Shaping a minibinder against a fluke calcium-binding protein

The starting design is a helical minibinder of 77 residues that lays its first helix across a calcium-binding protein from Echinostomatoidea, a group of flukes.

Target sequence: MPSLAEVKELLKVLDKNGDMKVSVEELHSFLSTEKCTLDKAKVEAFIKANDKNQDGKLDLNELAAILAH

Starting binder: SRNLIVFLIAFKLFLLEVAMRGGKELAEEFVRLYEENPPREFLRRAERLARERIGDDPDLVSMFRDAAREFRREYFQ

Co-folded model of the target and the binder:
């Protein structure tokens, strides 16, 4: 898997407000373009399982750690 | 790259589903293939491993195909 630093850099495109957070809807919308639509229910379950604050958003640092692991 | 992010998420979703079905070692095999091989070799070996180990399970096949498609978009398209 790519390094944590590499994944964090890639995920900056999702951080529109500079708060290092992404909502379920924002992530699903980013993933759901053109030719690939990942199942929203699976994306929601993925985010919910990793949403430590239970605020409906996923910390991009946490997401990076998940993707780099 | 947007395609790389989409691939990583699709691949992780596939790996988590494999692991949830008792295939933790199989999931680790897929990760090693990704880490140890250049893109063309990874794709060839991952497709073979999927055919041999996940068979025709419709959910796993669908999730693998999504990840493989995004991988191709990042590295070959």
């Amino acid at each position: 898997m790519p390094s944590l630093a590499e994944v964090k850099e890639l995920l900056k495109v999702l951080d529109k407000n500079g708060d290092m957070k992404v909502s379920v809807e924002e992530l699903h919308s980013f993933l759901s373009t053109e030719k690939c639509t990942l199942d929203k229910a699976k994306v929601e379950a993925f985010i919910k399982a990793n949403d430590k604050n239970q605020d409906g958003k996923l910390d991009l640092n946490e997401l990076a750690a998940i993707l780099a692991h | 790259s947007r395609n790389l992010i989409v691939f990583l998420i699709a691949f992780k979703l596939f790996l988590l589903e494999v692991a949830m079905r008792g295939g933790k070692e199989l999931a680790e095999e897929f990760v090693r293939l990704y880490e140890e091989n250049p893109p063309r070799e990874f794709l060839r070996r991952a497709e073979r491993l999927a055919r041999e180990r996940i068979g025709d399970d419709p959910d796993l096949v669908s999730m693998f195909r999504d990840a493989a498609r995004e991988f191709r978009r990042e590295y070959f398209q």

That helix presents mostly hydrophobic side chains to target L10, F30, L31, L38, F46 and L67. The binder's second helix meets the target's N-terminus, while its fourth runs past target E34, C36 and K42. Nothing here is measured in a lab: all structures and outcomes come from computer prediction. Substitutions always refer to the binder, and each variant is built on and compared with the best design so far.

1. Is there any binding benefit from L13E/R69H? Binder L13 rests against target F46, while R69 only grazes target K35 and C36. None: the pair is a large predicted liability. The variant has no reliable pose, but burying a charge beside an aromatic ring is a plausible cause.

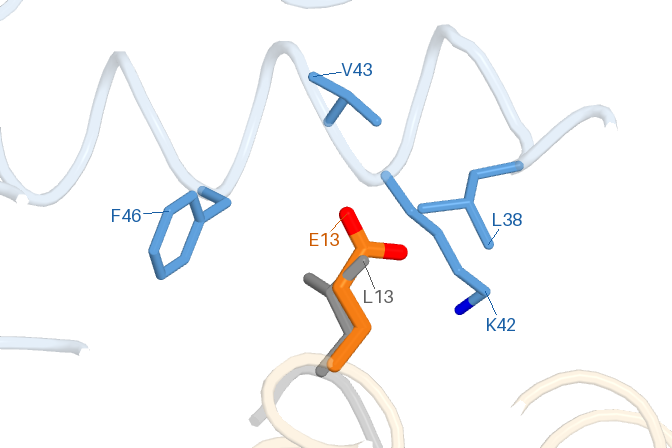
L13E, laid onto the earlier design's pose near target L38, K42, V43 and F46, with the old side chain gray, the new one orange and target residues blue. These views use one predicted model apiece and draw its polar contacts as dashes; the description keeps to bonds found in a majority of the models.

2. Binder L8 contacts target P2, and A10 contacts target L38. Would L8V/A10W lose grip on the target? Yes, its predicted grip loosens, and its placement is uncertain. Valine may fall short or tryptophan may crowd the interface; the effects cannot be separated.

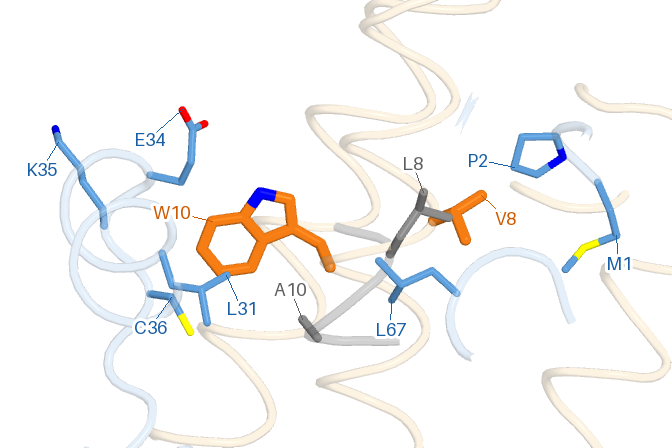
L8V/A10W, with target residues including P2, L31, C36 and L67.

3. Consider I5M/R69I, where I5 leans on target L10 and F30, and R69 skims target K35 and C36. Does it raise, lower or preserve binding? It lowers predicted binding. Flexible methionine might fill the site less firmly, though no dependable pose shows which substitution matters.

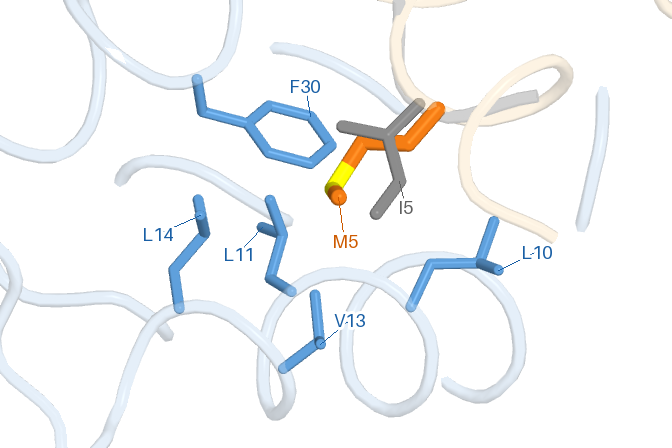
I5M beside target L10, L11, V13, L14 and F30.

4. Does I5S/V6I bring any benefit, given that I5 meets target L10 and F30, and V6 meets target L31? No, it is a predicted liability. The pose is again unresolved. Small, polar serine probably gives up hydrophobic contact, although the extra bulk at position 6 could also contribute.

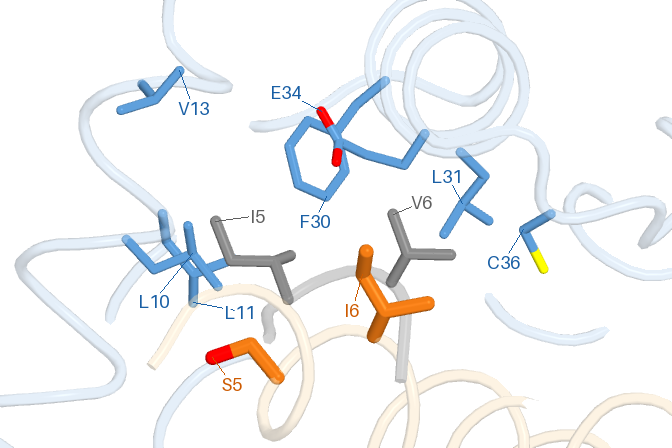
I5S/V6I, with target residues including L10, F30, L31 and C36.

5. Would I5L/E70F loosen the hold of a binder whose I5 touches target L10 and F30, and whose E70 touches target C36? No, the predicted hold tightens, and both substitutions are carried forward. L5 adds target L11 to its contacts, and F70 lies against target E34 and C36. Binder R2 trades its contact with target F30 for a salt bridge to E34. Better nonpolar packing and one less acid near E34 may both help.

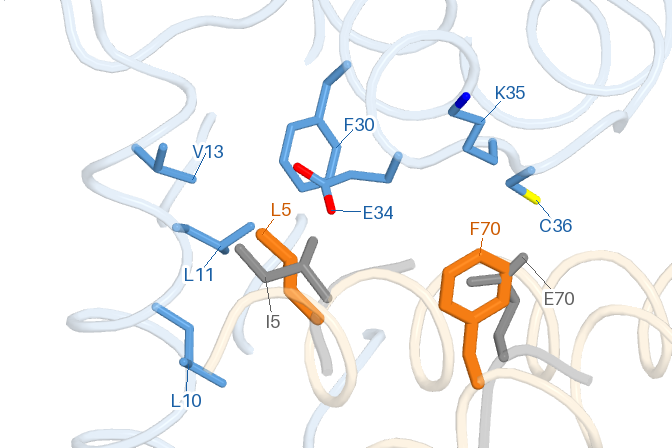
I5L/E70F, with target residues including L10, L11, F30, E34 and C36.

6. Binder L13 now nestles among target L38, K42, V43 and F46. Does L13I raise, lower or preserve binding? It raises predicted binding, and I13 is kept. The neighbors are unchanged, so isoleucine's branching may simply fit this hydrophobic hollow better.

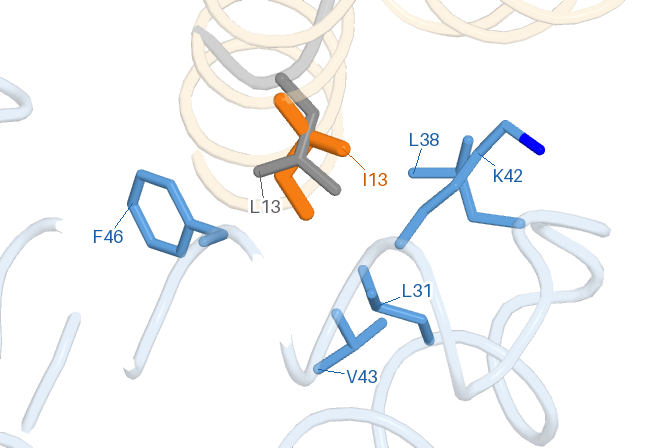
L13I among target L31, L38, K42, V43 and F46.

7. Is anything gained from A19K, at a position with no lasting target contact? No benefit and no harm are predicted, so A19 stays. Lysine also remains clear of the target, which probably explains the tolerance, although binder D59 loses a salt bridge to target K42.

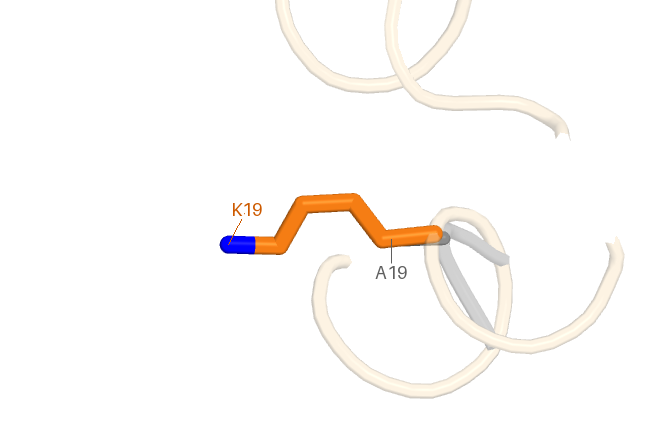
A19K, with no target residue near enough to draw.

8. Would K12L/I13M/R69K/F70M lose grip? K12 lies along target F46, I66 and L67 and hydrogen-bonds to the backbone of target H69, while I13 fills its hollow. R69 bonds to the backbone of target K35, and F70 covers target E34 to C36. Yes, the predicted grip loosens sharply. M13 and K69 keep their predecessors' partners, but L12 lacks the hydrogen bond and M70 only brushes the target. Either loss could contribute, as could a poorer fit at position 13.

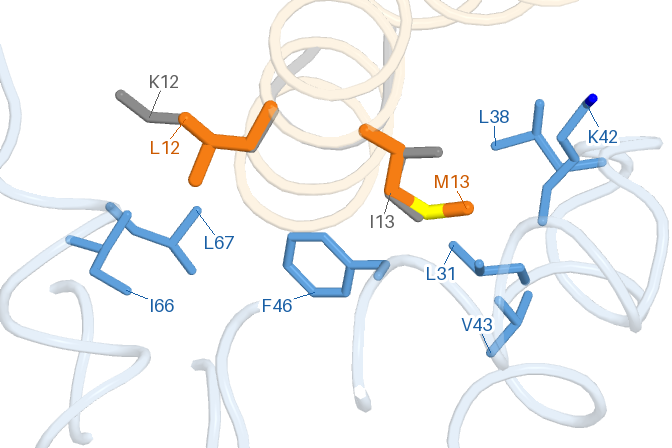
K12L/I13M, with target residues including L38, F46, I66 and L67.

9. Consider L4I/L8M/L16R/F70L. L4 touches target L10, L8 touches target P2 and L67, L16 touches target F46 and A49, and F70 spans target E34 to C36. Which way does binding move? The prediction is downward. M8 keeps its neighbors, but I4 hardly reaches the target, R16 swaps target A49 for A45, and L70 retains only C36. Thinner packing in several places is a likely explanation.

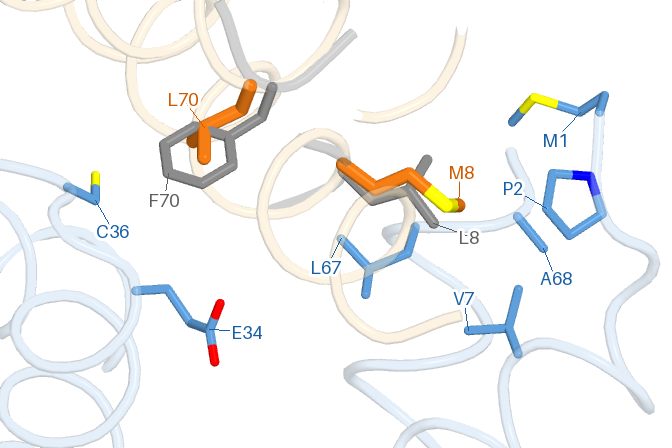
L8M/F70L, with target residues including P2, E34, C36 and L67.

10. Is there any benefit from R69A, when R69 hydrogen-bonds to the backbone of target K35? The prediction shows neither benefit nor harm, and R69 stays. Alanine makes no steady contact, suggesting that this peripheral bond contributes little.

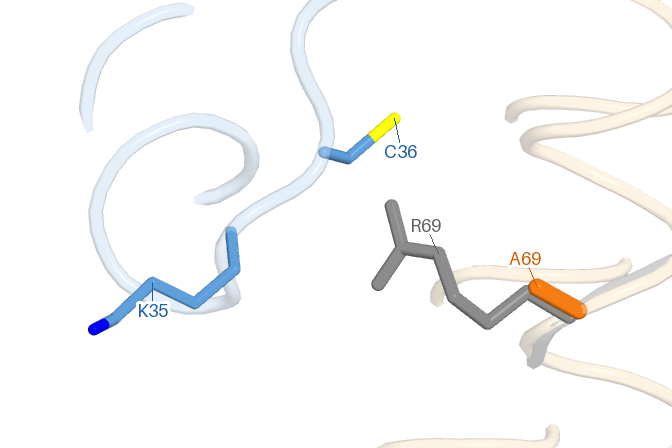
R69A near target K35 and C36.

11. Would K12M/Y34W/F70E/R73H weaken the grip? K12 contacts target F46, I66, L67 and H69, and Y34 touches target M1. F70 covers target E34 to C36, and R73 grazes E34. Yes, the predicted grip weakens. W34 adds target P2, but M12 lacks the bond to H69, H73 loses touch, and E70 puts a negative charge near target E34. That repulsion is one suspect among several.

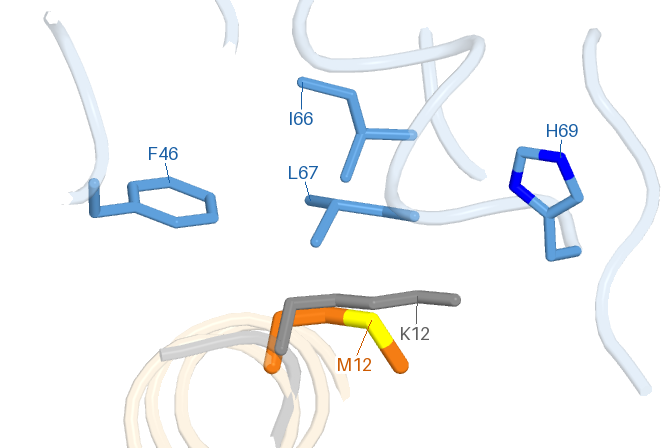
K12M beside target F46, I66, L67 and H69.

12. Consider L8Y alone, replacing a leucine set against target P2 and L67. Does it raise, lower or preserve binding? It lowers predicted binding. Tyrosine additionally reaches target L10, but binder L4 loses that residue and binder K12 loses target I66. The larger ring may disturb the packing around it.

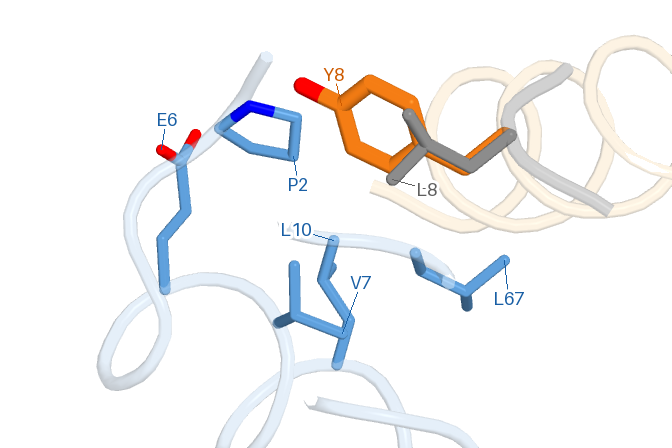
L8Y among target P2, E6, V7, L10 and L67.

13. Can I13D help, where isoleucine sits among target L38, K42, V43 and F46? No, it is a severe predicted liability, leaving no trustworthy pose. As with glutamate earlier, the cost of burying an acid probably outweighs any attraction to target K42.

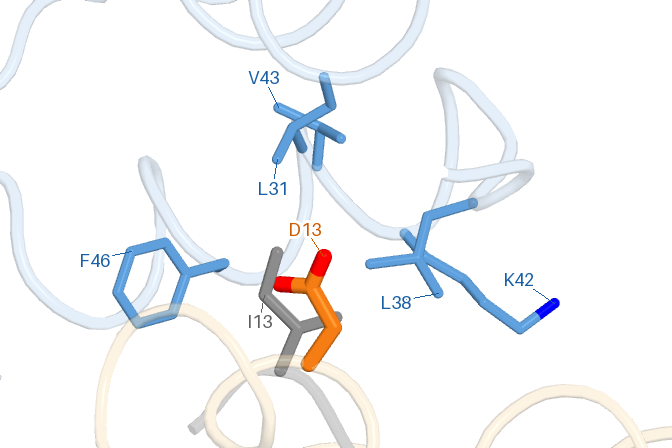
I13D, laid onto the earlier design's pose near target L31, L38, K42, V43 and F46.

14. Would A19K/G22E/R65L/R73K lose grip? Of the residues replaced, only R73 reaches the target, lightly brushing E34. No, the predicted grip tightens, and this becomes the best design so far. None of the new side chains holds a steady target contact, so the interface does not explain the gain. A19K alone made little difference, and the others are untested singly.

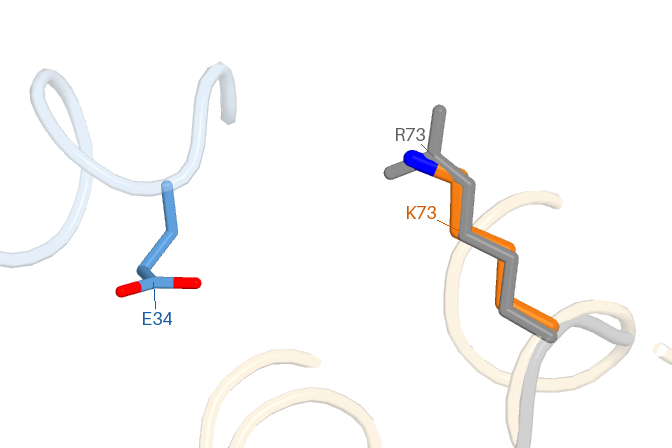
R73K near target E34.

15. Consider E25R, a charge reversal at a second-helix position with no stable target contact. What happens to binding? Predicted binding is roughly preserved, and E25 stays. Arginine also makes no lasting contact, so the charge here seems to matter little.

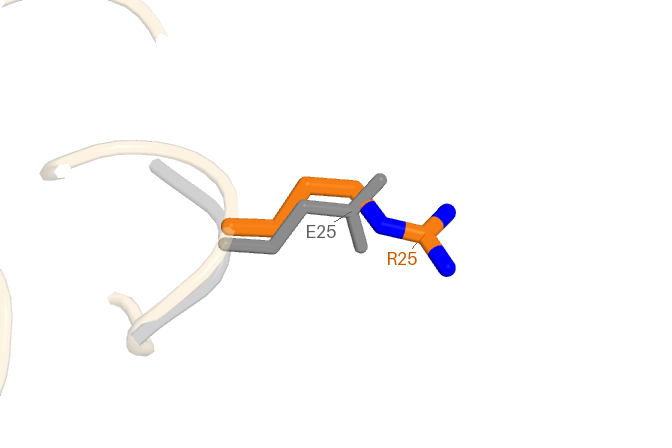
E25R, with no target residue close enough to show.

16. Is there any benefit from L8Y/I9V, where L8 meets target P2 and L67, and I9 meets target L27, L31 and L67? None: the predicted loss is large. Both new residues keep those partners, but binder L4 loses target P2 and L10. Tyrosine was already unfavorable alone, and the smaller valine may add to the damage by underfilling its site.

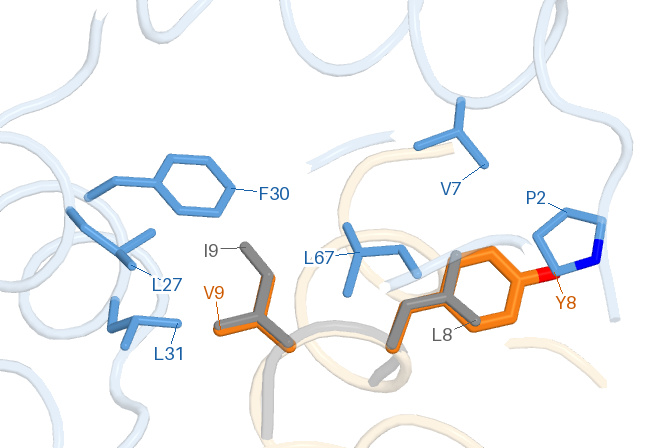
L8Y/I9V, with target residues including P2, L27, L31 and L67.

The best design overall is variant 14, carrying I5L/L13I/A19K/G22E/R65L/E70F/R73K. Its interface is confidently modelled, and its predicted binding is far better than the starting design's.

Final binder: SRNLLVFLIAFKIFLLEVKMREGKELAEEFVRLYEENPPREFLRRAERLARERIGDDPDLVSMFLDAARFFRKEYFQ

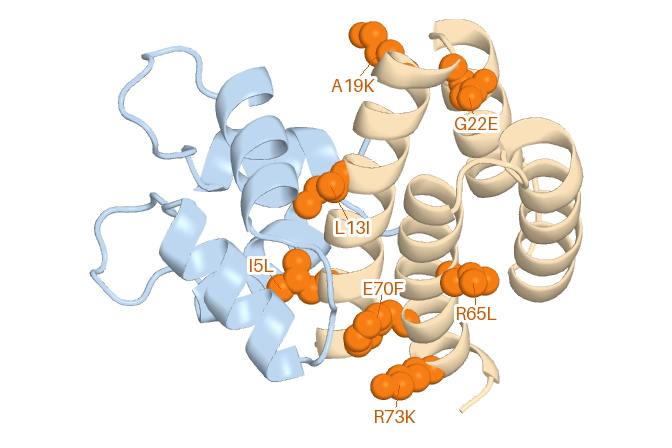
The final complex, with the target pale blue, the binder pale orange and side chains that differ from the start as orange spheres.

For this target, the predictions favor a closely fitted aliphatic face on the binder's first helix. L5 sits against target L10, L11 and F30, L8 against P2 and L67, and I9 against L27, L31 and L67, with binder L4, V6 and L16 extending the strip. The clearest preference is for isoleucine at position 13, beside target L38, V43 and F46.

Around that face, the predictions favor keeping K12 along target F46, I66 and L67, and phenylalanine at position 70 over target E34 to C36, though neither was changed alone. Binder R2 and D59 supply salt bridges to target E34 and K42, while positions 19, 25 and 69 tolerate the single substitutions tried. The things to avoid are an acid at position 13, tyrosine at position 8 and, more tentatively, serine at position 5 or an acid at position 70.